# A Nanobody Against the Sheet of a Ketosteroid Isomerase-like Protein

## The site and the starting design

One arginine stands out at the site studied here. It is the only arginine or lysine there, the other charged residues being mostly acidic, and it shares its strands with a tyrosine, valines and leucines. The target is a ketosteroid isomerase-like protein from Actinomycetes, and the binder is a nanobody. Its residues, like the target's, are numbered sequentially along the chain.

Target sequence: MVTNRTDEFATALTALEGGGGLDTFLTVFADDVELHRPETQQELDGIDGARSFWRQYLGMFDEIRSDFSRVVDGPVGVLEWTSTGRLASGAPITYAGVSLLDFDDAGKVTRFATYFDTQAFGPTPAAS

Starting nanobody: EVQLVESGGGLVQPGGSLRLSCAASGRTSSIFVMGWFRQAPGQEREFVALIRLKDGRADYSDSAKGRFTISRDNAKNTVYLQMNSLKPEDTGVYFCAALARGPESRLYWGQGTQVTVSS

Predicted starting complex, target first:
């Protein structure tokens, strides 16, 4: 594929984090998408599952911004990211992770799996 | 810091097998995910396999599924990639990667090991 579907996803997620509409963002996913958070053993499926997954994500934060340090396109897209913001409690947060994306022939995401540092969601870390 | 050293690359014939190793040193207790990427000449680096160190859950690219197995030895801070049924299209430099916790979380890379599949 000459289309960089992984960069397109990263752009869509950046728009969502910047206040874009959730329904618009959800158009990147296939109807039968599977979404996985292995670190918390969460698995959700379908567009209703995707809505829940991303509403939960947005609901964790007062604000969040992801910076993508590496975007690897290919049969499986890979996003390497660092996210900075504030938790809904008001506490600052910075954390990192890797997300894997499978795509169908139309370029829709059929599987999203995200691996991230769950320890970052504890008490506010010391400044570094 | 984290340092990653790959080994086990080489020349094999199609249908052959290789086992790659990646040994981590430095702040190894902070590593929670390790994996393998590869790069053929003139191509971009592509995902091969990834393993969560806590419980060994793994993800694979479609080209790796059924032929490659990623595994870990947490006592040695080492991950392995068992590559079976190798094809010429598997030729490339294989890079180890590790994602570490910390105030500034980072993805670390090794220098790579060459795998050549040729008759």
């Amino acid at each position: 594929m000459v289309t960089n579907r992984t960069d397109e996803f990263a752009t869509a997620l950046t728009a969502l984090e910047g206040g874009g509409g959730l329904d618009t963002f959800l158009t990147v996913f296939a109807d039968d998408v599977e979404l996985h958070r292995p670190e918390t053993q969460q698995e959700l499926d379908g567009i209703d599952g995707a809505r829940s997954f991303w509403r939960q994500y947005l609901g964790m934060f007062d604000e969040i911004r992801s910076d993508f340090s590496r975007v690897v396109d290919g049969p499986v897209g890979v996003l390497e990211w660092t996210s900075t913001g504030r938790l809904a409690s008001g506490a600052p947060i910075t954390y990192a992770g890797v997300s894997l994306l499978d795509f169908d022939d139309a370029g829709k995401v059929t599987r999203f799996a995200t691996y991230f540092d769950t320890q970052a969601f504890g008490p506010t870390p010391a400044a570094s | 810091e984290v340092q990653l050293v790959e080994s086990g690359g080489g020349l094999v014939q199609p249908g052959g097998s290789l086992r790659l190793s990646c040994a981590a040193s430095g702040r190894t207790s902070s590593i929670f995910v390790m994996g393998w990427f590869r790069q053929a000449p003139g191509q971009e680096r592509e995902f091969v396999a990834l393993i969560r160190l806590k419980d060994g859950r793994a993800d694979y690219s479609d080209s790796a599924k059924g032929r490659f197995t990623i595994s870990r030895d947490n006592a040695k801070n080492t991950v392995y990639l068992q590559m079976n049924s190798l094809k010429p299209e598997d030729t490339g430099v294989y890079f180890c990667a590790a994602l570490a916790r910390g105030p500034e979380s980072r993805l670390y890379w090794g220098q790579g090991t060459q795998v050549t599949v040729s008759s």

The arginine is R111, and Y115, V98 and L100 are among its neighbours at the site. Structures and effects alike are computed here: they are likely, but no measurement has verified them. Each step is compared with the working design, meaning the best one so far, and its edits are carried forward only if the prediction improves.

## V98 and the neighbouring strands

The first step joins V33->L in CDR1 to L99->Q in CDR3. The model settles on no reliable pose for the starting design, so the old contacts of V33 and L99 cannot be stated. The pair is predicted to be beneficial, and both edits enter the working design. L33 now packs against the target's V98 and Y115, and Q99 against V98. A hydrophobic residue at 33 plausibly suits this surface, but valine is hydrophobic too, so the gain cannot be assigned to either edit.

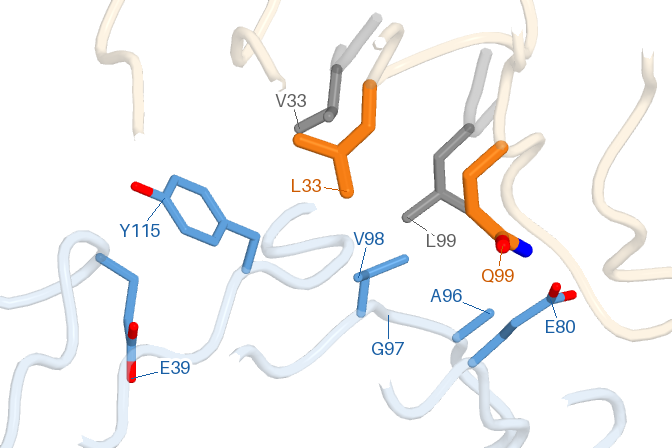
V33->L and L99->Q near the target's V98, Y115 and E80, with old side chains gray, new ones orange and target residues blue. Dashes in these pictures mark polar contacts in a single prediction; the discussion ignores those that don't recur across predictions.

The next step is K54->S + Q99->L + L107->F. In the working design K54 (CDR2) has no lasting contact with the target, Q99 lies against V98, and L107 (CDR3) packs on E80. Predicted affinity rises by a large margin, and all three edits are kept. F107 now reaches V71 as well as E80, while L99 packs on E80 and G97. The framework residues F37 and W109 also gain V71, and R45 gains V72. More hydrophobic surface probably helps beside these valines. S54 still touches nothing, and the three edits are not separated.

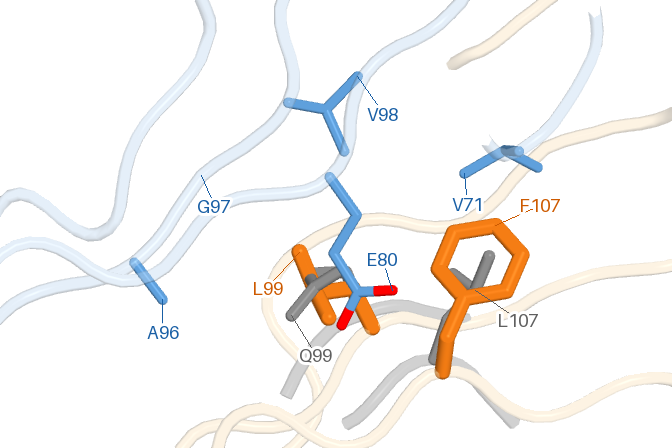
Q99->L and L107->F beside the target's V71, E80, G97 and V98.

## From V98 to Y115, and along T82

Two binder positions that meet Y115 change in L33->R + R57->S. L33 packs on the target's V98 and Y115, while R57 in CDR2 packs on P38 and Y115. The combination is computed to be strongly unfavorable, so the working design stands. The model no longer gives a dependable pose, and new contacts cannot be read. A likely factor is the charge that R33 would bring to a hydrophobic patch.

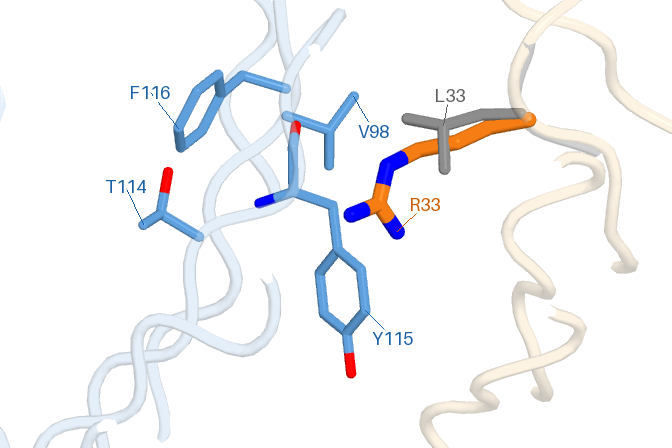
L33->R, laid onto the earlier design's pose, near the target's V98 and Y115.

L33->V + S105->A + F107->L follows. L33 packs on V98 and Y115, S105 grazes E80, W81, T82 and A96, and F107 packs on V71 and E80. The modelled interaction gets much weaker, and none of the three is retained. V33 keeps only Y115, A105 packs on A96, and L107 holds E80, with a hydrogen bond from its own backbone. The binder's F37 loses V71 and R45 loses V72. Leucine lacks the aromatic ring of F107, which may contribute, though the edits came together.

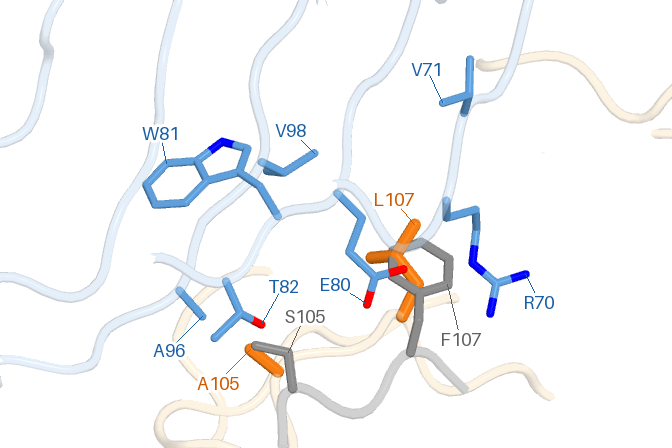
S105->A and F107->L near the target's V71, E80, T82 and A96.

L33->V returns, this time with E104->N in CDR3. L33 still packs on V98 and Y115, whereas E104 makes no lasting contact. This pair is predicted to be beneficial, and both edits join the working design. V33 packs on V98, and the backbone of N104 hydrogen-bonds to T82. Elsewhere, R52 gains P38 and R106 gains E80, while L99 gives up E80. Removing the negative charge of E104 near the acidic E80 may help, but the two edits cannot be ranked against each other.

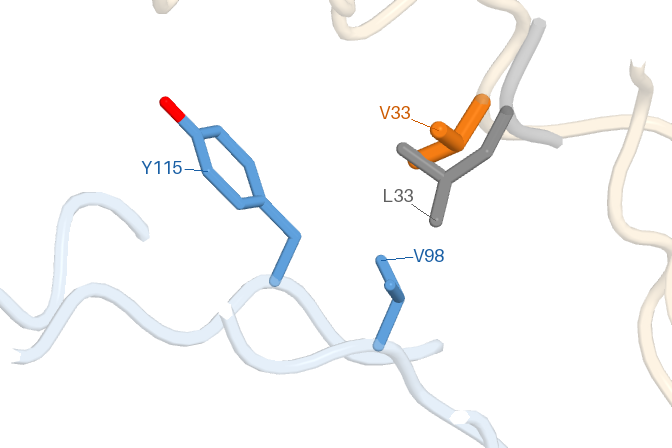
L33->V near the target's V98 and Y115.

F32->Y + S105->A comes next. F32 in CDR1 packs on the target's F116 and D117, and the backbone of S105 hydrogen-bonds to T82. Predicted affinity falls sharply; F32 and S105 stay. Y32 keeps both of its neighbours and adds a hydrogen bond to the backbone of A96, but A105 loses its hold on T82, and V33 and L50 lose V98. The added hydroxyl therefore brings a bond without a predicted benefit, and the contacts do not show which edit costs more.

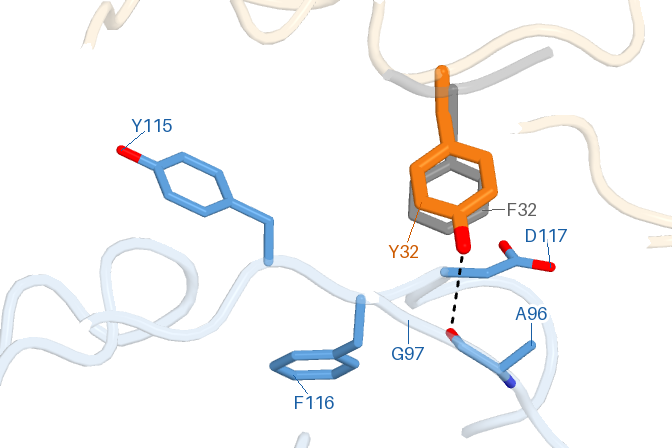
F32->Y near the target's A96, F116 and D117.

## L100 and R111

The step L50->I + D59->H falls within CDR2. L50 packs on the target's V98 and Y115. D59 packs on L100 and Y115, forms a salt bridge with R111 and hydrogen-bonds to Y115. Together the edits are predicted to be highly deleterious, and the working design is unchanged. No trustworthy pose remains to compare. Losing the negative charge that pairs with R111 is a probable cause; the share of L50->I is unknown.

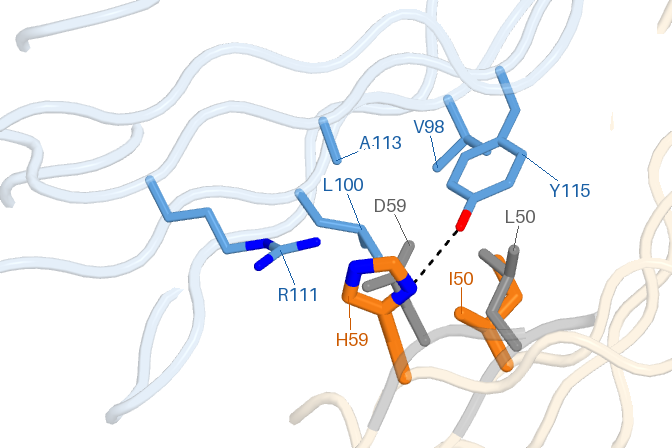
L50->I and D59->H near the target's V98, L100, R111 and Y115.

In V33->A + P103->R, V33 packs on the target's V98, and P103 in CDR3 only brushes T82 and T94. The calculation puts this variant far below the working design, which keeps V33 and P103. Again the pose is too uncertain to supply new contacts. Alanine offers V98 less hydrophobic surface, a plausible loss, though R103 may also matter.

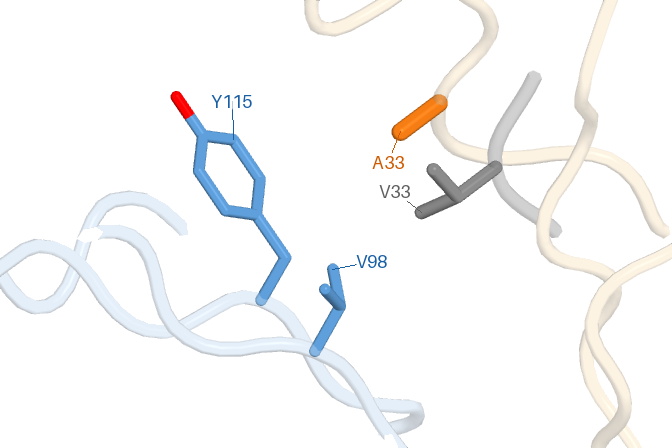
V33->A near the target's V98 and Y115.

## The P38 and E39 loop

R52->N + N104->T pairs CDR2 with CDR3. R52 packs on the target's P38, E39 and Y115 and forms a salt bridge with E39, while the N104 backbone bonds to T82. The modelled interaction gets weaker, and both edits are dropped. N52 retains only Y115, and T104 has no stable contact. Asparagine carries no charge to pair with E39, which likely accounts for part of the loss.

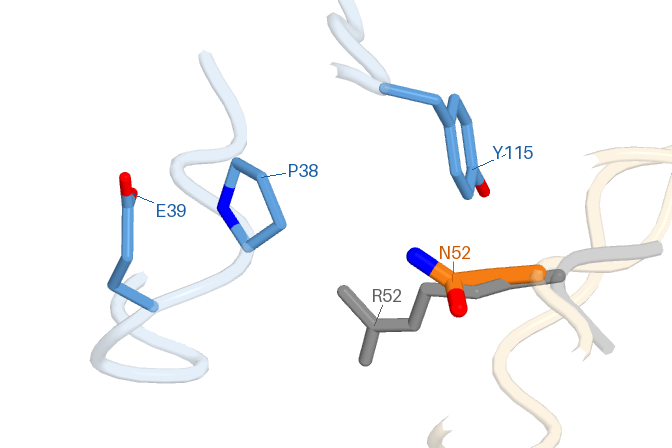
R52->N near the target's P38, E39 and Y115.

The same arginine changes in R52->E + S105->A + R106->S. R52 has the contacts just described, the S105 backbone bonds to T82, and R106 packs on E80 and forms a salt bridge with it. The set is computed to be unfavorable, so R52, S105 and R106 remain. E52 holds only Y115, S106 merely skims E80, and A105 keeps its backbone bond. Two salt bridges with target acids are gone, a probable reason for the decline. New contacts from F32 to A96 and from R57 to the backbone of P38 do not make up for it.

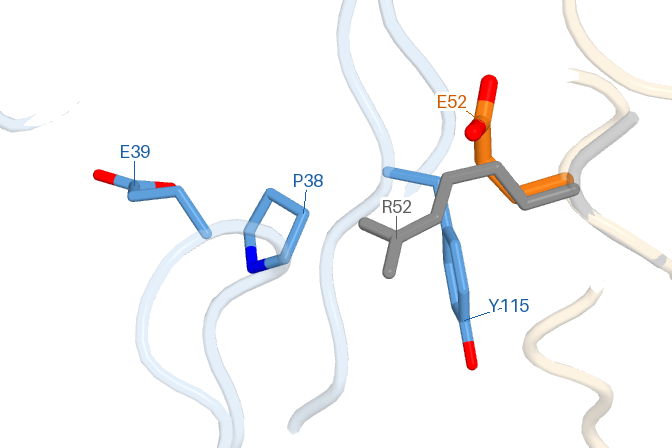
R52->E near the target's P38, E39 and Y115.

## R111 and E80, then P38 and Y115

D59->E + F107->E introduces two acids. D59 packs on L100 and Y115, with its salt bridge to R111 and hydrogen bond to Y115. F107 packs on V71, E80 and V98, and its backbone bonds to E80. Predicted affinity decreases greatly, and neither edit is adopted. E59 keeps every listed contact of D59, whereas E107 places a negative charge close to E80. That repulsion, with the loss of the aromatic ring, is the likelier explanation, although D59->E is not cleared by it.

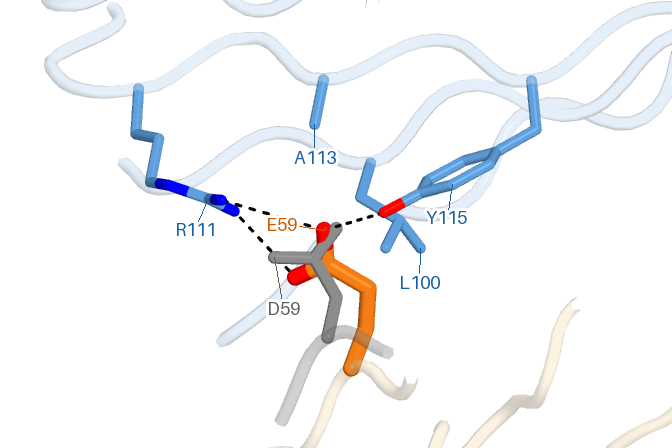
D59->E near the target's L100, R111 and Y115.

With R57->L + S105->I, the starting contacts are R57 against P38 and Y115, despite its like charge close to R111, and the S105 backbone bond to T82. The outcome is predicted to be strongly deleterious, leaving the working design as it was. L57 keeps P38 but loses Y115; I105 trades T82 for packing on A96. R52 also loses P38 and E39. Easing the repulsion from R111 evidently does not compensate in the model, and the separate effects stay unresolved.

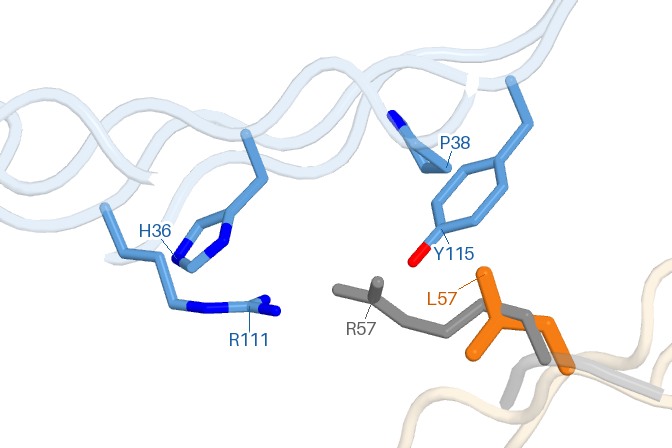
R57->L near the target's P38, R111 and Y115.

## The D117 end and its surroundings

F32->H + R101->V alters two residues that meet D117. F32 packs on F116 and D117. R101 in CDR3 packs on D117 and Q119, with a salt bridge to the former and a hydrogen bond to the latter. Here the modelled interaction becomes much weaker, and F32 and R101 are kept. H32 hydrogen-bonds to E39 instead, and V101 only packs on D117. Valine cannot replace the positive charge facing D117, a likely contributor.

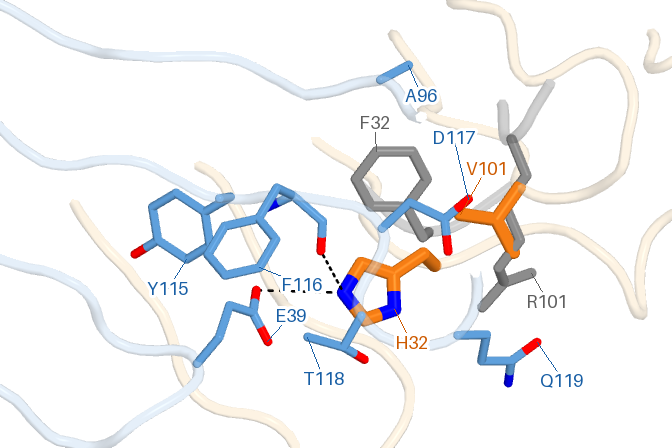
F32->H and R101->V near the target's E39, F116, D117 and Q119.

L50->F + R101->E tests a larger side chain and a reversed charge. L50 packs on V98 and Y115, and R101 holds D117 and Q119 as before. The pair is computed to be very unfavorable and goes no further. F50 packs on V78, V98 and L100 but loses Y115, while E101 sits near the like charge of D117. Repulsion there probably hurts; the effect of F50 alone is not known.

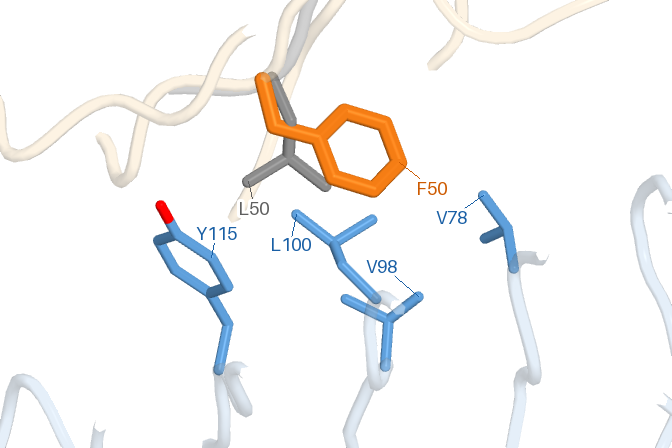
L50->F near the target's V78, V98, L100 and Y115.

R52->N comes back with N104->K. R52 again packs on P38, E39 and Y115 and pairs with E39, and the N104 backbone bonds to T82. Predicted affinity falls, and the working design keeps both residues. N52 touches only Y115, and K104 makes slight contact with T82. The lost charge pairing with E39 is once more a reasonable, partial explanation.

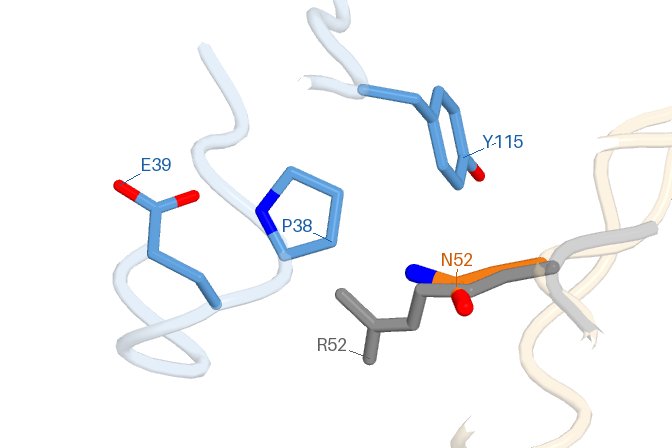
R52->N, from the step with N104->K, near the target's P38, E39 and Y115.

The final step is S29->F + F32->Y + D55->N. S29 (CDR1) and D55 (CDR2) have no firm contact with the target, and F32 packs on F116 and D117. The combination is predicted to be markedly deleterious and is not carried forward. F29 still finds no partner. Y32 keeps its packing and bonds to the backbone of A96, and N55 bonds to the backbone of P38. Yet V33 loses V98, F37 loses V71 and R45 loses V72. Lost hydrophobic contact may outweigh the new polar bonds.

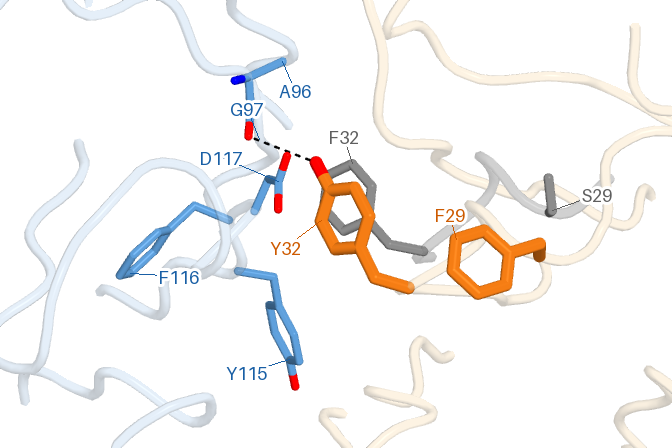
S29->F and F32->Y near the target's A96, F116 and D117.

## The resulting interface

The best design overall is the one reached with L33->V + E104->N. Relative to the start it carries K54->S, E104->N and L107->F; positions 33 and 99 have returned to valine and leucine. Its predicted affinity is far above that of the starting design.

Final nanobody: EVQLVESGGGLVQPGGSLRLSCAASGRTSSIFVMGWFRQAPGQEREFVALIRLSDGRADYSDSAKGRFTISRDNAKNTVYLQMNSLKPEDTGVYFCAALARGPNSRFYWGQGTQVTVSS

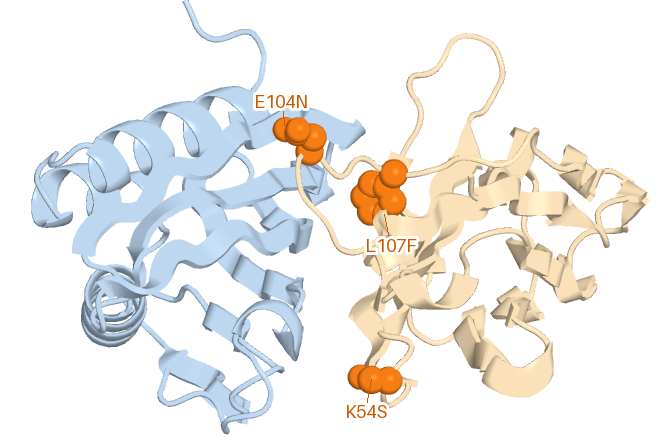
The whole final complex, with the target pale blue, the binder pale orange and the side chains that differ from the start as orange spheres.

## What this target wants from a binder

The predictions favor a hydrophobic centre framed by matched charges. Against V98, L100 and Y115, position 33 wants a compact hydrophobic residue: valine and leucine both occur in improved designs, while arginine and alanine occur in much weaker ones. Leucine is the best-supported choice at 50, as isoleucine and phenylalanine both accompany large losses. Position 107 favors phenylalanine against V71 and V98, over leucine or glutamate. The unedited framework residues F37, F47 and W109 add packing on the same strands.

Around this centre, arginine suits 52 facing E39, 101 facing D117 and 106 facing E80, and aspartate suits 59 facing R111. Arginine at 57 also appears useful against P38 and Y115, despite its nearness to R111. Phenylalanine at 32 is favored over tyrosine and histidine beside F116 and D117. Along T82, asparagine at 104 and serine at 105 accompany backbone hydrogen bonds in the best design.

What to avoid, on these predictions, is charge against the valines, acids near E39, E80 or D117, and a new polar bond bought with lost hydrophobic packing. Most of these edits were made in company, so the preferences at single positions remain provisional, especially at 50, 57, 104 and 105.